Substitutions in a nanobody against a LexA DNA-binding domain

The nanobody covers a largely helical surface near the N-terminus of its target, where aromatic rings lie among lysines and other polar side chains. The target is a LexA repressor DNA-binding domain-containing protein from unclassified Elusimicrobiota, and the sequence shown may be only one domain of it.

Target: MLKFKTYKLHKNILYLIGSSIKKRGFPPTEAEISKYLKISSGSAHYHLKLLKEQGLIKFRYGKSKRNARGLRLR

Starting nanobody: EVQLLESGGGLVQPGGSLRLSCAASGRTSSLDSMAWFRQAPGKERELVSEIFSNGITLYADSVKGRFTISRDNSKNTLYLQMNSLKPEDTAVYYCNAGGSRGGLWIDYWGQGTLVTVSS

This is the structural model for those sequences.
Amino acid sequence: MLKFKTYKLHKNILYLIGSSIKKRGFPPTEAEISKYLKISSGSAHYHLKLLKEQGLIKFRYGKSKRNARGLRLR
Amino acid sequence: EVQLLESGGGLVQPGGSLRLSCAASGRTSSLDSMAWFRQAPGKERELVSEIFSNGITLYADSVKGRFTISRDNSKNTLYLQMNSLKPEDTAVYYCNAGGSRGGLWIDYWGQGTLVTVSS
């Protein structure tokens, strides 16, 4: 399932989330991840879904919908 | 620097078991995760299993239920218990360890240990 190239991408995503929270006090959006890592928005979304399914990240929700800044490391 | 040394590979019949070890030495306190990869002849290297410092484990679908990753922190040693081995598990198995330091993700690799599953 997880190829070596995808493994490195996942590490880069996890690091970016942690660094953003530490340095800015909030996580990146999916769009910021897409831009920073130079991947399509579809690819960013897909890999965030995989990371969530693997239990490495979670999404926090607002009152009735998903928060754009809801990414959290587990 | 971190050094990784794999051991425990060998020849085993289908249905057999092996336990791989990876001894880590050097500056191991900076490691956030350790993993096993494998590469069969003519194939791309693939992730087999990973264990994170927070205890989360991951497995490739092809090995779930048969392989178990574990770590002995007192010995700085990573293990892979491989049960119900199949010919498709034949590969060189590599230890990987890494961590995030100073804004960079840095990892280390062992030289690999050969596992052959054959009648």

Residues are numbered sequentially along each chain, not by an antibody scheme. Each change in binding reflects how a computer model judges the interface, so structures and outcomes alike are predicted rather than measured.

At the start, the nanobody's framework residues F37, L47 and W109 cover the target's L2, F4 and Y7. Its CDR1 and CDR2 make polar contacts with the target's K11 and Y7, CDR2 also reaches Q54, L56 and R74, and CDR3 lies over K11 and Y15. Every substitution is made in the nanobody. Each design is compared with the baseline, the best design up to that point.

Design 1. W105M replaces a CDR3 tryptophan that packs against the target's K11. Predicted binding is much weaker, and the starting sequence remains the baseline. The model finds no reliable placement for the variant. A broad indole ring makes a good cover for the hydrocarbon part of a lysine, and in this setting a flexible methionine apparently cannot take over.

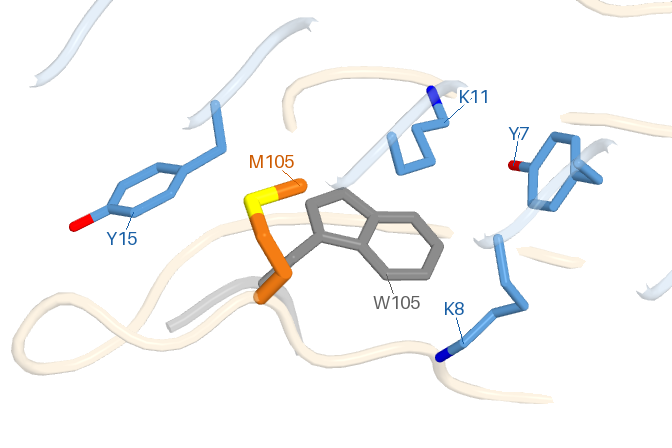
W105M laid onto the baseline pose, with the old side chain gray, the new one orange and the target's Y7, K8, K11 and Y15 blue. Throughout, dashed lines are the polar contacts of just the one model drawn; the text goes by what most predictions agree on, which may be fewer bonds.

Design 2. A35N/S100A changes a CDR1 alanine that grazes the target's Y7 and a CDR3 serine that packs against its Y15. Predicted binding is essentially unchanged, and neither substitution is kept. N35 packs on Y7 and hydrogen-bonds to it, but the nanobody's E50 loses those same contacts, so one partner seems simply to replace another. A100 still rests on Y15, suggesting that this contact does not need the serine hydroxyl.

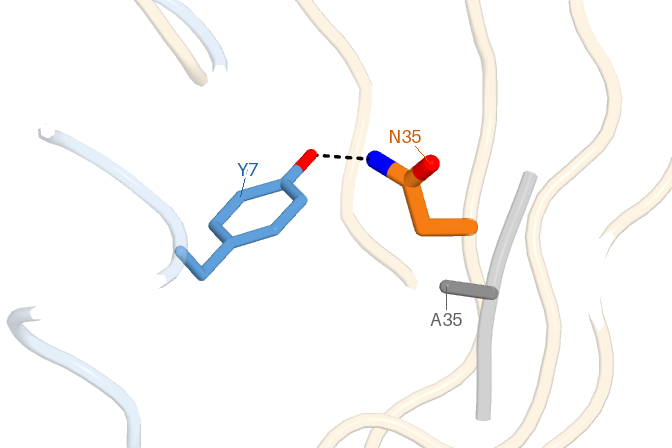
A35N beside the target's Y7.

Design 3. L104F puts an aromatic ring in place of a CDR3 leucine that only brushes the target's Y15. The baseline stands, with no real difference in predicted binding. The phenylalanine makes the same glancing contact, so its extra hydrophobic surface probably finds little to bury itself against.

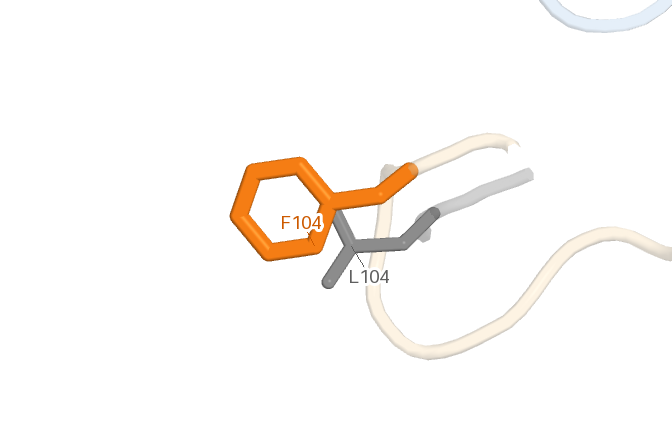
L104F, with no target residue close enough to be drawn.

Design 4. A35W exchanges the small CDR1 side chain at the edge of the target's Y7 for the largest one available. The result is far weaker predicted binding, and the design is discarded. No dependable pose emerges. Since asparagine fits here, the likely problem is size: an indole would crowd the space where the nanobody's E50 meets Y7.

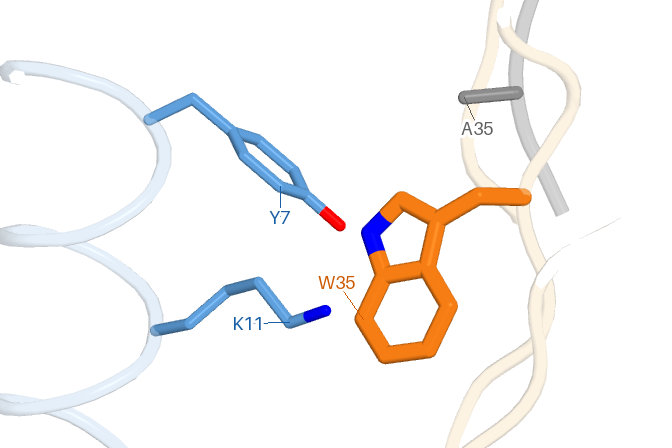
A35W with the target's Y7 and K11.

Design 5. T57I alters a CDR2 threonine that has no consistent contact with the target. Predicted binding holds level, and the threonine stays. Isoleucine makes no lasting contact either. Both residues are β-branched, so the exchange probably asks little of the backbone.

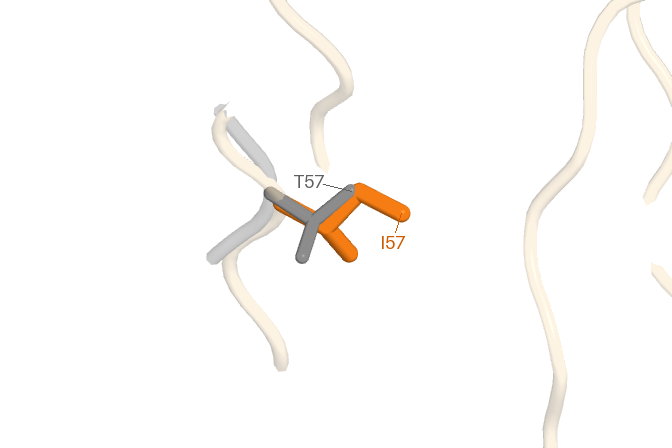
T57I, with no target residue within drawing range.

Design 6. F52V shrinks a CDR2 phenylalanine that packs against the target's L56. Predicted binding is stronger, and this design becomes the baseline. V52 gives up L56 and only skims the target's K11. Elsewhere, the nanobody's framework E44 now packs on the target's K3, while its N96 loses a hydrogen bond to Y7. The valine contributes so little directly that the gain probably comes from removing the ring, which may let the nanobody settle differently.

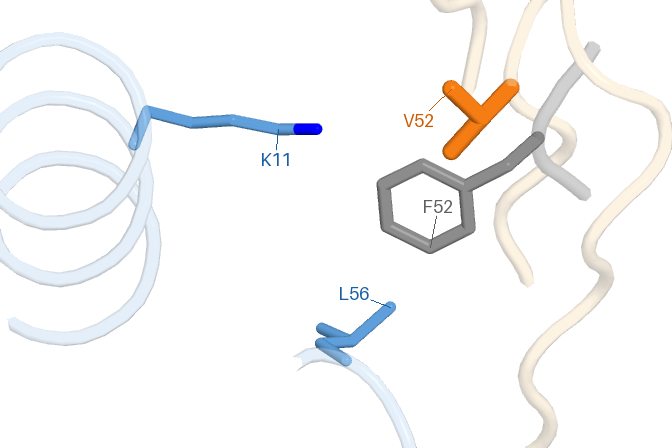
F52V with the target's K11 and L56.

Design 7. I56L moves the branch point of a CDR2 side chain that packs on the target's L56. There is little change in predicted binding, so the isoleucine is retained. The new leucine makes only marginal contact with the target's L56. Loosening this packing at no evident cost suggests that it carries little of the interface.

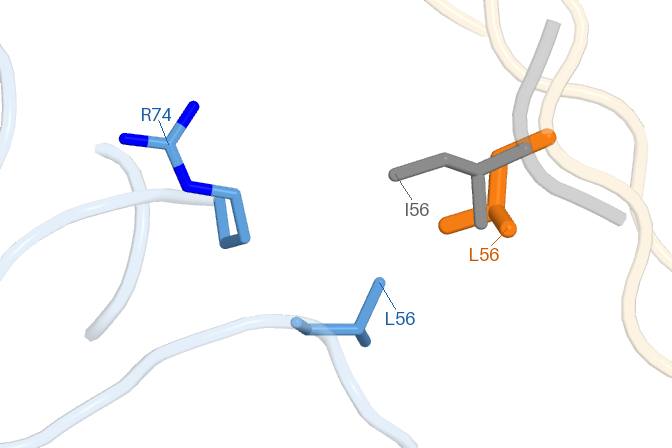
I56L near the target's L56 and R74.

Design 8. S100L places a branched hydrophobic side chain where the CDR3 serine meets the target's Y15. Predicted binding weakens sharply, and the substitution is dropped. The model cannot dock the variant with confidence, leaving no contacts to explain the loss. Alanine was tolerated here in design 2, so leucine's shape may be a poor match for the loop as it currently lies.

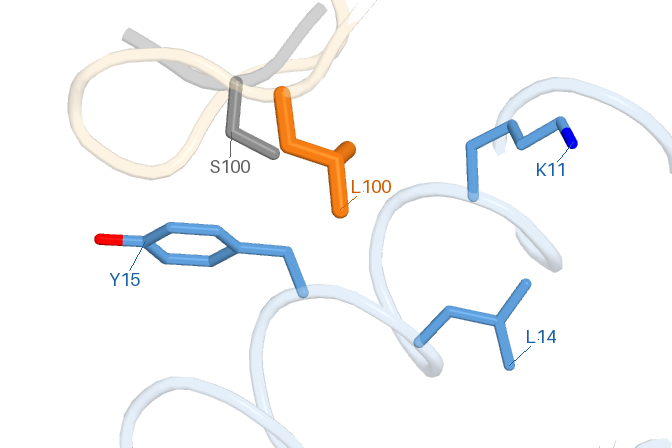
S100L with the target's K11, L14 and Y15.

Design 9. E50N shortens and neutralizes a CDR2 glutamate that packs on the target's Y7, hydrogen-bonds to it and forms a salt bridge with K11. With asparagine, predicted binding is much weaker, and E50 stays. The pose becomes uncertain. An amide can still make hydrogen bonds, but this one has neither the charge nor the reach of glutamate, which probably needs both to link the two target residues.

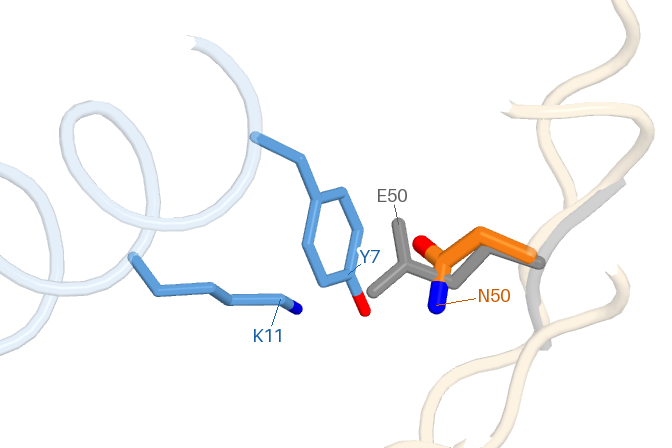
E50N laid onto the baseline pose, with the target's Y7 and K11.

Design 10. A35F introduces a phenyl ring at the CDR1 alanine that lightly touches the target's Y7. A large loss in predicted binding follows, and the baseline is unchanged. As with tryptophan, no convincing complex forms. Together, the variants at this position suggest room for a small side chain but not for an aromatic one.

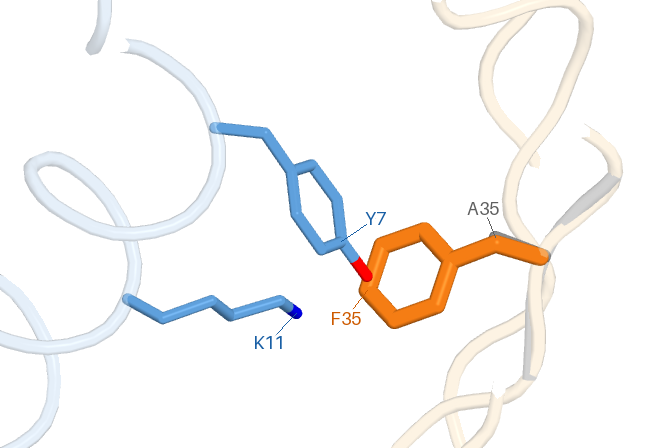
A35F placed on the baseline pose, beside the target's Y7 and K11.

Design 11. G103F/L104R changes two neighbors in CDR3: the glycine hydrogen-bonds through its backbone to the target's Y15, and the leucine grazes the same residue. Predicted binding is weaker, and the pair is set aside. F103 packs on the target's L16, S19 and Y36 in place of the hydrogen bond, and R104 just reaches N12 and Y36. The nanobody's D32 and W105 also gain packing on Y15, so added contact does not ensure a better prediction. Losing glycine's flexibility or adding positive charge near a lysine-rich surface could be responsible, but the two effects cannot be separated.

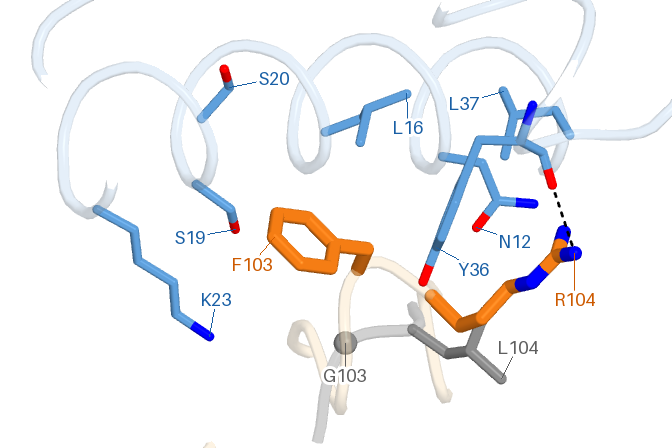
G103F/L104R among target residues including N12, L16, S19 and Y36.

Design 12. S33Y replaces a CDR1 serine that hydrogen-bonds to the target's K11. Predicted binding is far weaker, so the serine remains. The variant has no trustworthy pose. Tyrosine keeps a hydroxyl but carries it much farther from the backbone, so it probably overshoots the lysine while its ring crowds the site.

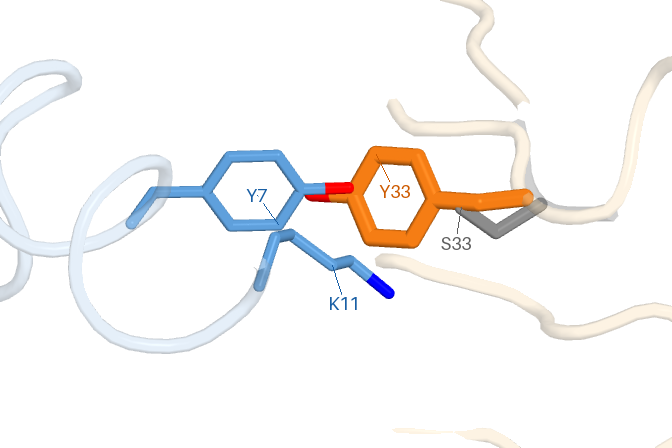
S33Y laid onto the baseline pose, with the target's Y7 and K11.

Design 13. N54Y enlarges a CDR2 asparagine that, in the current baseline, makes only slight contact with the target's R74. The design is rejected, with much weaker predicted binding and no well-defined placement. The loss of so faint a contact does not explain this. Asparagine often supports tight turns, so a disturbed CDR2 conformation is one possibility.

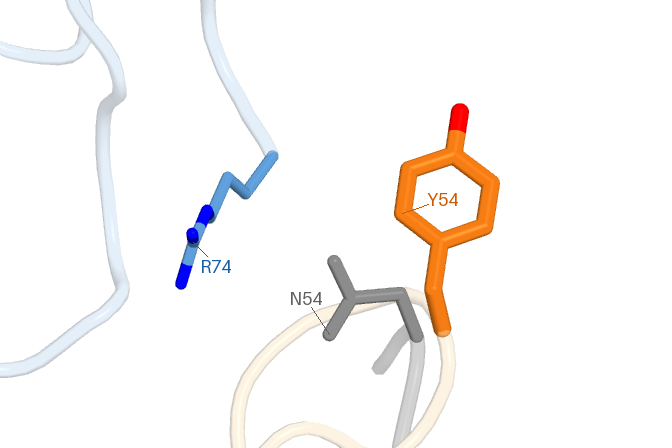
N54Y near the target's R74.

Design 14. V52A further trims the CDR2 residue that skims the target's K11. Predicted binding stays about the same, and valine is kept. Alanine has no persistent target contact, and the nanobody also loses the packing of I56 on the target's L56 and the G103 backbone hydrogen bond to Y15. This supports the inference from design 6 that the absence of the ring matters more than any contact valine makes.

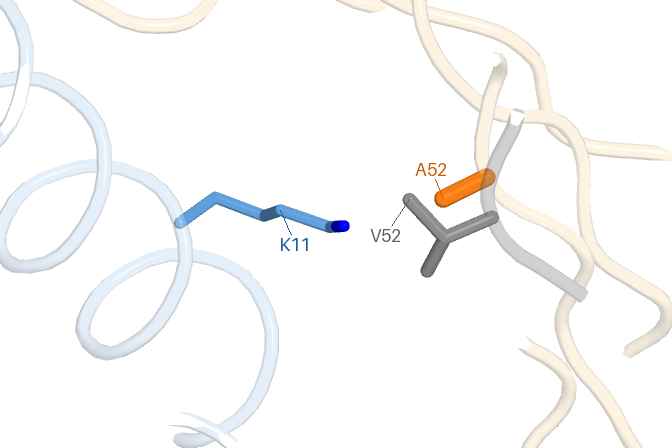
V52A near the target's K11.

Design 15. I56V removes one carbon from the CDR2 isoleucine that lies against the target's L56. Again the predicted binding is comparable, and the baseline stands. Valine no longer holds any steady contact, and the hydrogen bond from the nanobody's G103 to the target's Y15 disappears too. Neither interaction appears to be essential.

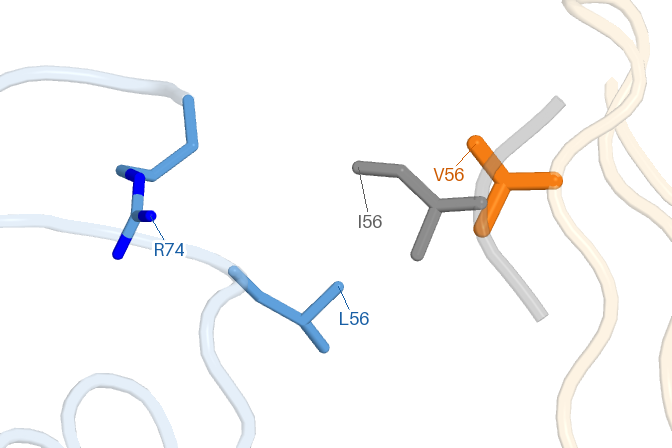
I56V with the target's L56 and R74.

Design 16. W105M is now made alongside F52V, in a baseline where the CDR3 tryptophan packs on the target's K8 and K11. This time predicted binding is stronger, and the design becomes the new baseline. M105 packs on the target's Y7, K8, K11 and Y15, and its backbone hydrogen-bonds to N12. The nanobody's D32 gains packing and a hydrogen bond with Y15, and L104 packs on N12, although G103 loses its bond to Y15. A flexible methionine can plausibly follow the helix surface more closely than a rigid indole. Only F52V distinguishes this design from design 1, so the value of the methionine depends on position 52, perhaps through the way the nanobody sits.

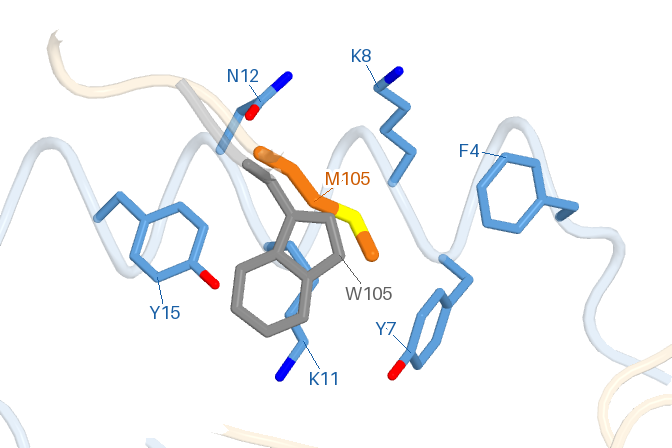
W105M with the target's F4, Y7, K8, K11, N12 and Y15.

Design 17. D32F replaces the CDR1 aspartate that now packs on the target's Y15 and hydrogen-bonds to it. Predicted binding becomes much weaker, and the aspartate is retained. The model settles on no credible arrangement. Phenylalanine cannot make the hydrogen bond, adds bulk and removes a negative charge near the target's K11, any of which could contribute.

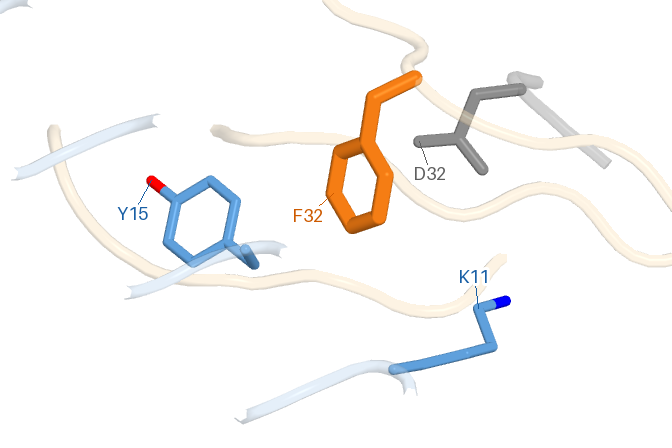
D32F with the target's K11 and Y15.

Design 18. G98I adds a β-branched side chain at a CDR3 glycine that is in faint contact with the target's Y15. The outcome is far weaker predicted binding, leaving the baseline as it is. The variant cannot be positioned reliably. Glycine permits backbone angles and close approaches that isoleucine does not, and the loop may need one or both.

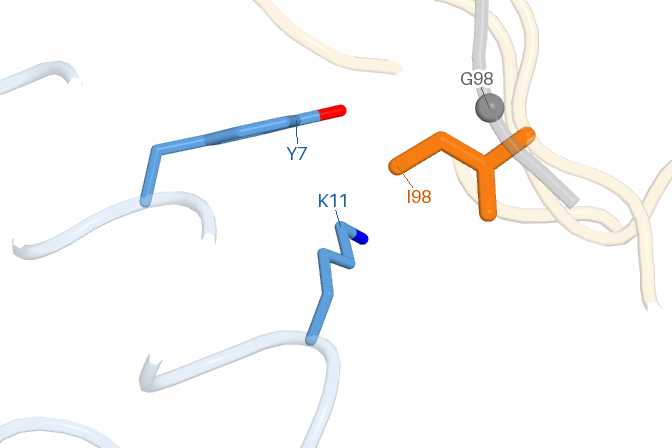
G98I near the target's Y7 and K11.

Design 19. G99R/S100F changes a CDR3 glycine that brushes the target's Y15 and the adjacent serine that packs on it. Predicted binding is stronger, and both substitutions are carried forward. F100 packs on the target's K11 and Y15, whereas R99 makes no regular contact. The nanobody's D32 trades its Y15 contacts for a salt bridge with K11, M105 adds a backbone hydrogen bond to K8, and L104 leaves N12. A flat ring may suit the space between lysine and tyrosine better than the leucine of design 8. However, the baseline has changed since then and R99 may reshape the loop, so neither substitution can take the credit alone.

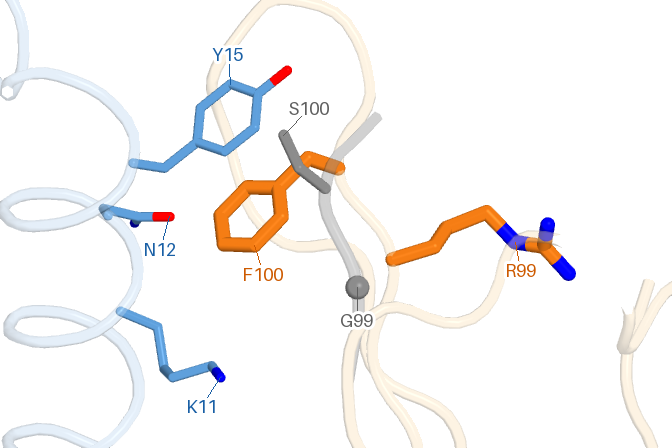
G99R/S100F with the target's K11, N12 and Y15.

Design 19 is the best overall. It carries F52V/G99R/S100F/W105M, has a confidently modelled interface, and is predicted to bind much more strongly than the starting nanobody.

Final nanobody: EVQLLESGGGLVQPGGSLRLSCAASGRTSSLDSMAWFRQAPGKERELVSEIVSNGITLYADSVKGRFTISRDNSKNTLYLQMNSLKPEDTAVYYCNAGRFRGGLMIDYWGQGTLVTVSS

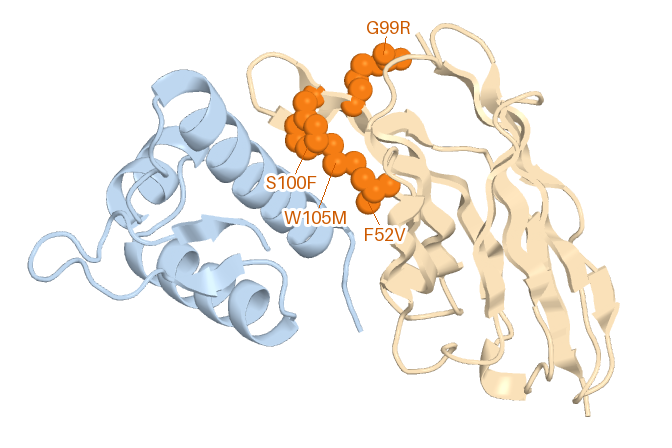
The whole final complex, with the target pale blue, the nanobody pale orange and the side chains that differ from the start shown as orange spheres.

The predictions favor a binder centered on the target's helical residues F4, Y7, K8, K11 and Y15. F4 and Y7 take hydrophobic cover from the nanobody's F37, with W109 on F4 and L47 on Y7. L47 also pairs its backbone with the target's L2. The target's lysines suit acidic partners: the nanobody's E44 pairs with K3, D107 with K8, and both D32 and E50 with K11. Around K11 and Y7, the favored arrangement is a long acidic side chain at binder position 50, a small hydroxyl at 33 and an aspartate at 32.

In CDR3, the predictions favor a flexible hydrophobic side chain at 105, lying across the target's Y7, K8 and K11, provided the ring at 52 has been removed, as in F52V. They also favor a phenylalanine at 100 against K11 and Y15, tested only together with R99. Contacts with the target's L56 appear dispensable.

The changes to avoid are aromatic rings at binder positions 32, 33, 35 and 54, asparagine at 50, isoleucine in place of G98, leucine at 100 in the setting tested, and the G103F/L104R pair. On this surface, the models prefer small or acidic side chains in CDR1 and CDR2 where they meet Y7 and K11, with hydrophobic cover supplied by the framework and CDR3.